Shaping a minibinder against a bacterial amidase

The binder covers a surface of a bacterial nicotinamidase-related amidase formed mainly by the target's C-terminal helix, the loop leading into it and the nearby N-terminal segment. The 91-residue binder meets this surface with its first two helices and the loop after them. All structures and binding outcomes here are computed predictions, with no measurements behind them.

Target sequence: MSDWIHCNAALLIIDAQKGFVDAVFDASAAIDNIRRLLEAARDANLPVIQTQEMHRRSQVDFGRELDGSEGIHCLEGSDEVDIIDDLRPLDGEYVIVKRRYSAFFATDLELLLKGLNVQTLIVCGFLTDVCVHYTCADAHQHNYFVKVVADAVSGSTREAHEASLRAIRYLQREAVTDTVQTIGQLAAISKLNP

Starting binder: SPAEWEEFFRYIVKHYRETGDVEIFLEVLEILIEIIDKSSFNGLDEESKEELIEILEEYAERIKNAETQEEADELVDELEEEIEEFIERLQ

Co-folded model of the target and the binder:
Amino acid sequence: MSDWIHCNAALLIIDAQKGFVDAVFDASAAIDNIRRLLEAARDANLPVIQTQEMHRRSQVDFGRELDGSEGIHCLEGSDEVDIIDDLRPLDGEYVIVKRRYSAFFATDLELLLKGLNVQTLIVCGFLTDVCVHYTCADAHQHNYFVKVVADAVSGSTREAHEASLRAIRYLQREAVTDTVQTIGQLAAISKLNP
Amino acid sequence: SPAEWEEFFRYIVKHYRETGDVEIFLEVLEILIEIIDKSSFNGLDEESKEELIEILEEYAERIKNAETQEEADELVDELEEEIEEFIERLQ
């Protein structure tokens, strides 16, 4: 727990894209909290990494996803792939394009995190019960500390969201927090270690 | 296992003991009070939250009004003892 106060942290925003706004409950509240986290991370000079789910126009990337609940979505060139306007990355911030659920799957995220010497991932974004959940499980298996911001993630249903947060807490007992605690700790660390 | 606010409080006190910086201590204590008041992940029921905030606010005011470094140091020591006793009562 106290280790993350001293650890190199990064803000990881999962798929905060226009295509997912209607797929989650209470999207506006989560987006507002992501915006607050983003501002705090920038003020604290934390690395900011966003993932962007994007499929090739040929639709070659979907594979088994077409057997599930999701249809064709987030095609390259569509408005669905666009990062939500209030959350647009700045120059010097990172964007990882992904084709599946976990941000680690078939991407260079782990190479980036090693290059940044990151030990802790502060996680927010969409969907709690899909991309967020699977990304947190992979992060745990790669020995990252995980801090999921419960009021800055949202999922397909409130029940599925809460079940996923419980599963993440099973992996790391202290892995779930909220926006006010995260922002407060970032602000305090900046004051204590100028 | 200690809650995040407990570890944070101990970190703030440790920093104060290394620096003697009253102004920074009070600024960060205000942040801690906001975390305790508004976070859903502090492990406190509403009555305990109110009690803890009252303790922190009382000592923040007394420390702000301290006339010497020695007086401020003594008040921070008293606050730490009060908080440790509060934590024991939660268990």
């Amino acid at each position: 727990m106290s280790d993350w106060i001293h650890c190199n942290a990064a803000l990881l925003i999962i798929d905060a894209q226009k295509g997912f706004v209607d797929a989650v409950f209470d999207a506006s509240a989560a987006i507002d909290n992501i915006r607050r986290l983003l501002e705090a991370a920038r003020d604290a000079n934390l690395p900011v990494i966003q993932t962007q789910e994007m499929h090739r126009r040929s639709q070659v990337d979907f594979g088994r996803e077409l057997d599930g609940s999701e249809g064709i979505h987030c095609l390259e060139g569509s408005d669905e792939v666009d990062i939500i306007d209030d959350l647009r990355p700045l120059d010097g911030e990172y964007v990882i394009v992904k084709r599946r659920y976990s941000a680690f799957f078939a991407t260079d995220l782990e190479l980036l995190l090693k290059g940044l010497n990151v030990q802790t991932l502060i996680v927010c974004g969409f969907l709690t019960d899909v991309c967020v959940h699977y990304t947190c499980a992979d992060a745990h298996q790669h020995n990252y500390f995980v801090k999921v911001v419960a009021d800055a993630v949202s999922g397909s249903t409130r029940e599925a969201h809460e079940a996923s947060l419980r599963a993440i807490r099973y992996l790391q007992r202290e892995a779930v927090t909220d926006t006010v605690q995260t922002i407060g700790q970032l602000a305090a660390i900046s004051k204590l270690n100028p | 296992s200690p809650a995040e606010w407990e570890e944070f409080f101990r970190y703030i006190v440790k920093h104060y003991r290394e620096t003697g910086d009253v102004e920074i201590f009070l600024e960060v204590l205000e942040i801690l009070i906001e975390i305790i008041d508004k976070s859903s992940f502090n492990g406190l029921d509403e009555e305990s939250k109110e009690e803890l905030i009252e303790i922190l606010e009382e000592y923040a005011e007394r420390i702000k009004n301290a006339e010497t470094q020695e007086e401020a140091d003594e008040l921070v020591d008293e606050l730490e003892e009060e908080i440790e006793e509060f934590i024991e009562r939660l268990q």

Each design makes replacements in the template, meaning the best binder so far, and is compared with it.

1. E34Y+I35L brings a large predicted decline in affinity. On binder helix 2, both new side chains rest against target V180, but binder K38 loses that contact and binder S39 loses its hydrogen bond to target D178. The pair may crowd its neighbours out of place.

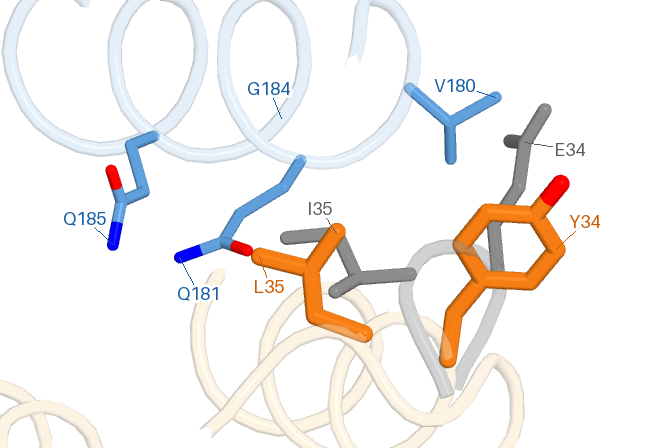
E34Y+I35L beside target V180, Q181 and G184, with old side chains in gray, new ones in orange and target residues in blue. Here and below, any dashes link polar atoms that lie close in one sampled model; a bond that most other predictions lack is treated as absent in the text.

2. The E4R+Y11H design is predicted to bind about as tightly as the template, which stays. On helix 1, binder E4 forms a salt bridge with target K147 but sits near the like-charged E174. R4 instead pairs with target D3 and E174, while H11 trades tyrosine's contacts with target I5, L192 and N193 for one with W4. Gains and losses may cancel.

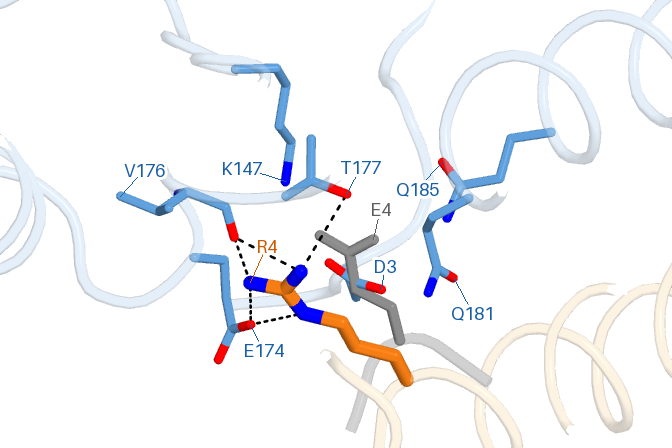
E4R among target D3, K147, E174 and T177.

3. The I24A+S39D design loses much of its predicted affinity. Binder position 24, on helix 2, only grazes the target before and after. In the binder's loop, D39 gives up serine's hydrogen bond to target D178, plausibly because two carboxylates repel, though its share of the loss is unknown.

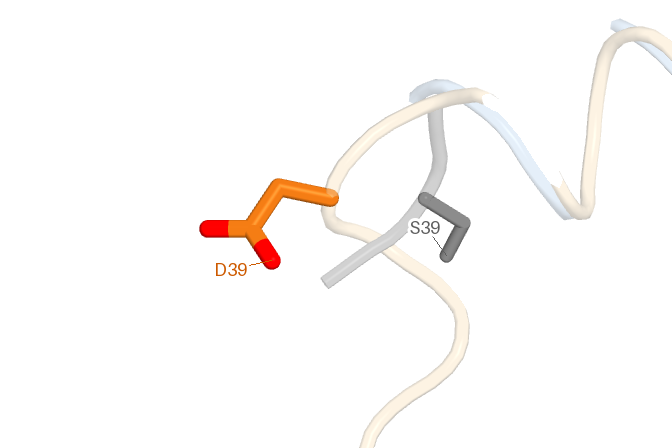
S39D, with the old binder laid onto the new pose and no target residue near enough to draw.

4. The computed verdict on E4K+V28A is greatly reduced binding. Binder K4 hydrogen-bonds to the backbone of target E174 but forfeits the K147 salt bridge. On helix 2, alanine loses valine's hold on target K191 and L192, probably because it is too short. Either loss could matter.

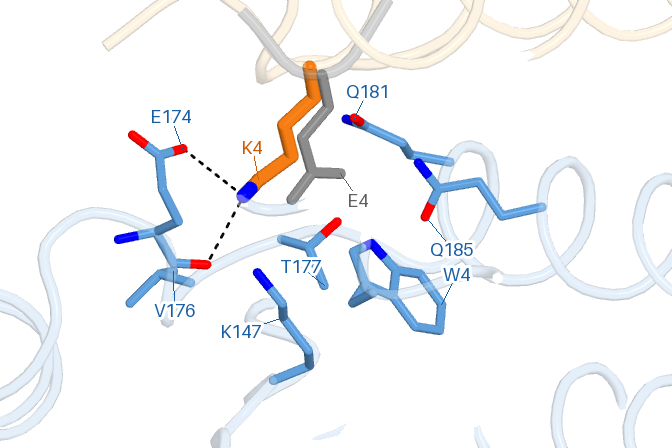
E4K near target K147, E174 and Q181.

5. With S39D+F41E, modelled binding appears sharply diminished. In the template's loop, S39 bonds to target D178 and F41 lies against target A150, V176, T177 and D178. The new design cannot be placed reliably, so its contacts are unknown, but removing a ring and adding two acids near an aspartate is a likely mismatch.

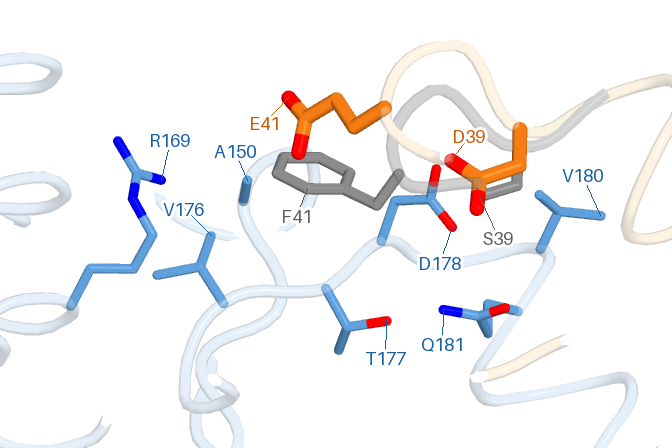
S39D+F41E laid onto the earlier design's pose, beside target A150, V176, T177 and D178.

6. E4N+E27R brings a steep decline in predicted affinity. Binder N4 keeps only a hydrogen bond to target K147, and R27, on helix 2, scarcely reaches target K191. Both lysines lose their salt bridges to the binder, which may explain the drop.

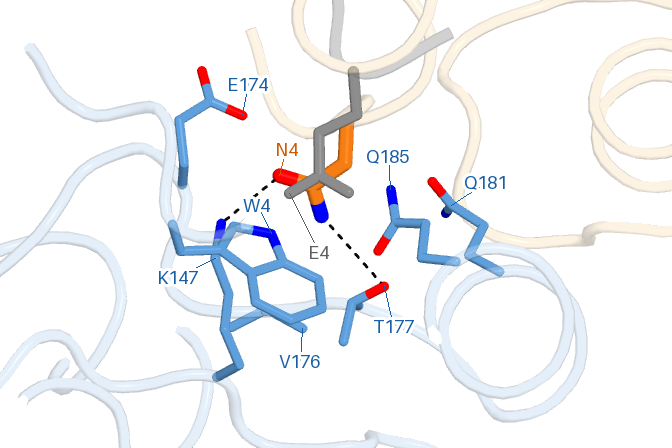
E4N near target K147, Q181 and Q185.

7. The E4R+E27D design is expected to bind about as tightly as the template and is not kept. Binder R4 again leaves target K147 for E174, while the shorter D27 preserves the salt bridge to target K191. Each position still has an oppositely charged partner, which may be why the pair is tolerated.

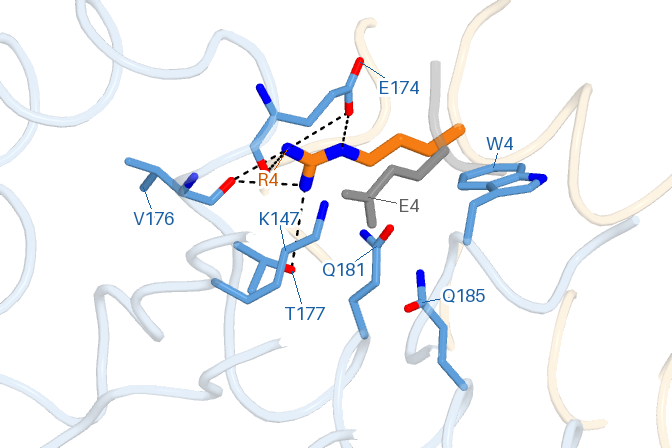
E4R beside target K147, E174, V176 and T177.

8. The Y11K+K38E design loses predicted affinity. Binder K11 merely brushes target D3, giving up tyrosine's contacts with I5, L192 and N193. On helix 2, E38 touches target V180 as lysine does. The lost ring contacts may be the cost, though the charge reversal could contribute.

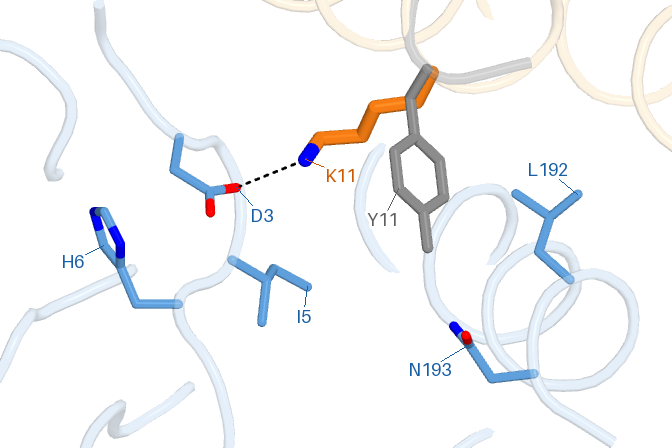
Y11K among target D3, I5, L192 and N193.

9. The predicted verdict on F8Y+E27Q is reduced binding. On helix 1, Y8 keeps phenylalanine's contact with target A188 and adds W4, but binder Y11 loses its bond to target N193. Binder Q27 holds target K191 by a hydrogen bond, perhaps a weaker link than the former salt bridge.

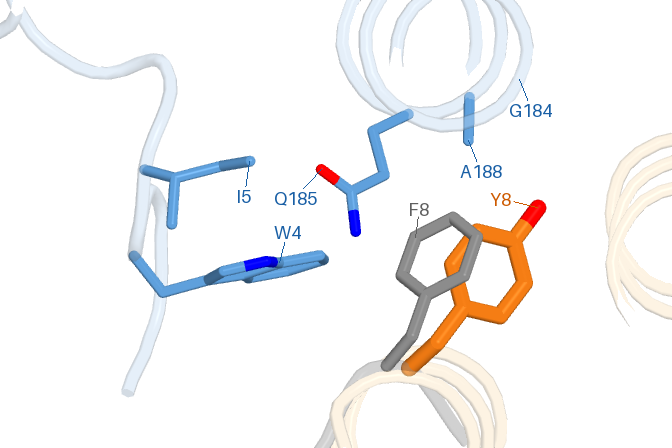
F8Y beside target W4 and A188.

10. With F8Y+K38E, computed binding appears diminished. Here binder Y8 leaves target A188 for I5 and Q185, and binder E4 loses its hydrogen bonds to target Q181 and Q185. Both tyrosine designs decline, suggesting that the added hydroxyl fits poorly, but neither tests it alone.

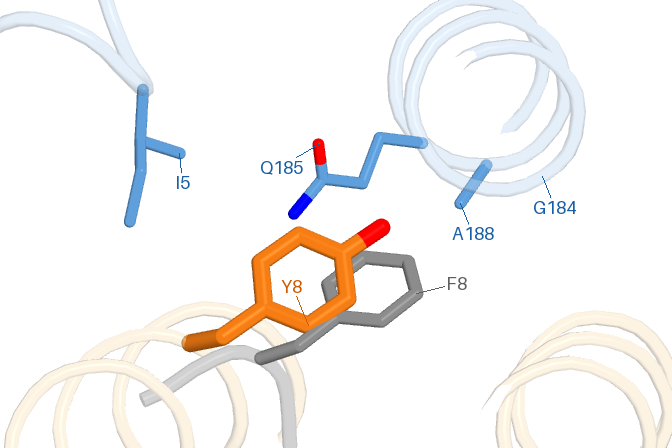
F8Y beside target I5, Q185 and A188.

11. Y11K+S39G brings a large decline in modelled affinity. Binder K11 only skims target D3 and W4, again without tyrosine's contacts. G39 has no hydroxyl to offer target D178, and glycine may also loosen the binder's loop.

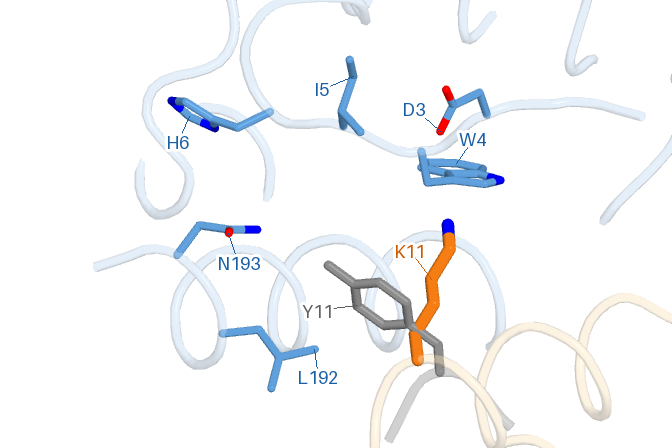
Y11K near target D3, W4, I5 and L192.

12. The F8L+Y11K design is predicted to bind more tightly and becomes the template. Binder L8 retains target A188 and adds Q185. K11 now forms a salt bridge with target D3 and lies against H6, hydrogen-bonding to it, although binder E4 loses hydrogen bonds to target Q181 and Q185. Since Y11K also appears in two declines, its value seems to depend on context: the smaller leucine may let helix 1 settle where lysine finds partners.

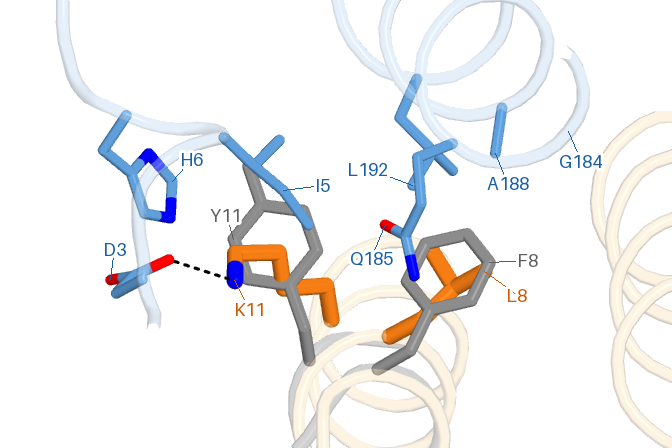
F8L+Y11K among target D3, H6, Q185 and A188.

13. The I24W+F41A design loses a great deal of predicted affinity. Binder W24 engages target K191 and L192, but neighbouring binder E27 and V28 lose packing there. A41 no longer reaches target A150 or V176. The added ring apparently cannot make up for the one removed, and may itself disturb the fit.

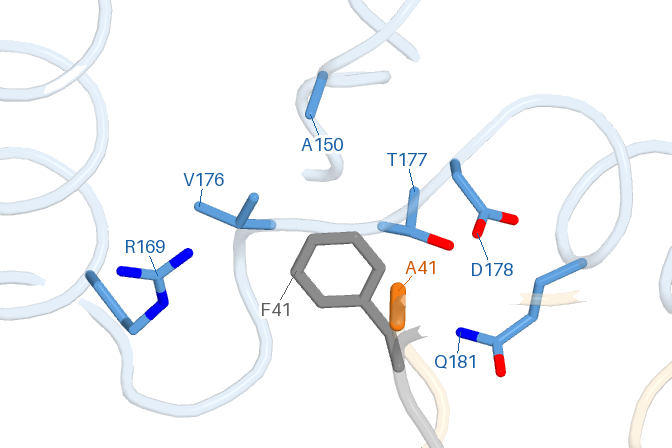
F41A beside target A150, V176, T177 and D178.

14. The computed verdict on I24T+I35A is much weaker binding. Binder T24 stays peripheral, while A35 loses isoleucine's close fit against target Q181 and G184. Glycine exposes a flat patch of target helix that alanine is probably too small to cover. Binder K11 also loses its salt bridge to target D3.

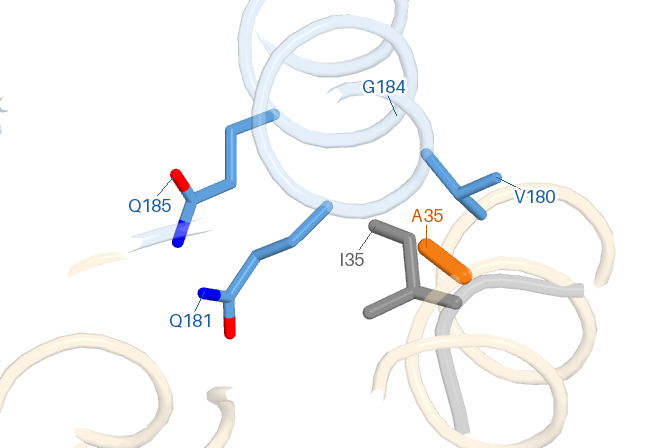
I35A facing target V180, Q181 and G184.

15. With L8I+I24L, predicted binding appears greatly diminished. Binder I8 keeps target Q185 and A188, and L24 gains K191, so the local contacts do not explain the result. Elsewhere, binder K11 loses its salt bridge to target D3 and binder V28 loses target A188 and K191, hinting that altered branching shifts the helices.

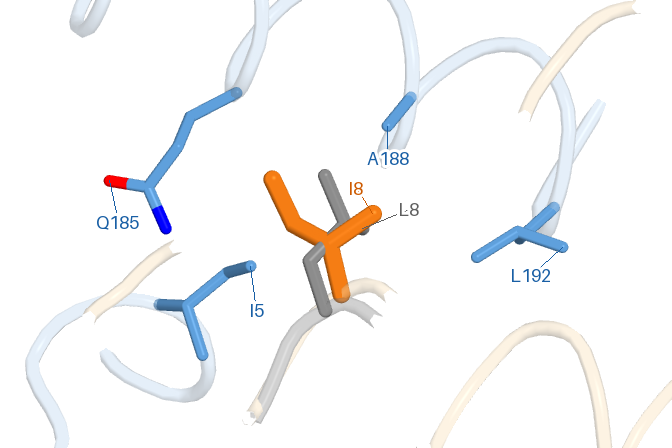
L8I near target I5, Q185 and A188.

16. E4D+I12M brings a predicted improvement in affinity and becomes the template. Binder D4 keeps glutamate's contacts with target W4, K147 and Q185, including the salt bridge. On helix 1, M12 settles against target L192, which isoleucine hardly reaches. Methionine's longer nonpolar chain is a plausible source of the gain, but neither replacement is tested alone.

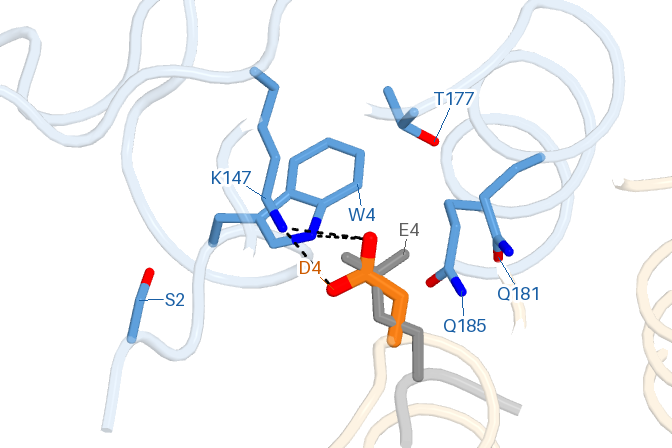
E4D beside target W4, K147 and Q185.

The best design carries E4D+F8L+Y11K+I12M and is predicted to bind far better than the start, with a confidently modelled interface.

Final binder: SPADWEELFRKMVKHYRETGDVEIFLEVLEILIEIIDKSSFNGLDEESKEELIEILEEYAERIKNAETQEEADELVDELEEEIEEFIERLQ

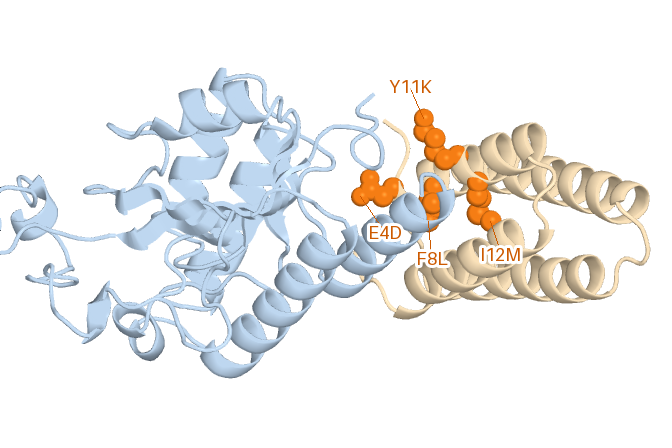
The whole final complex, with the target in pale blue, the binder in pale orange and side chains that differ from the start as orange spheres.

The predictions favor a nonpolar face along the target's C-terminal helix: binder L8 against target Q185 and A188, M12 and H15 against L192, V28 against K191 and L192, and I31 and I35 over G184. Around it they favor complementary charges, with acids at binder positions 4 and 27 for target K147 and K191, and lysine at 11, alongside L8, for target D3. Arginine at 4 seems tolerated. In the binder's loop, they favor serine at 39 for target D178 and phenylalanine at 41 for target A150 and V176.

Because replacements come in pairs, individual blame is uncertain. Still, the predictions argue against shrinking binder V28, I35 or F41, putting acids at 39 or 41, or removing the negative charge at 27. Tyrosine at 8 and even swaps between leucine and isoleucine also call for caution.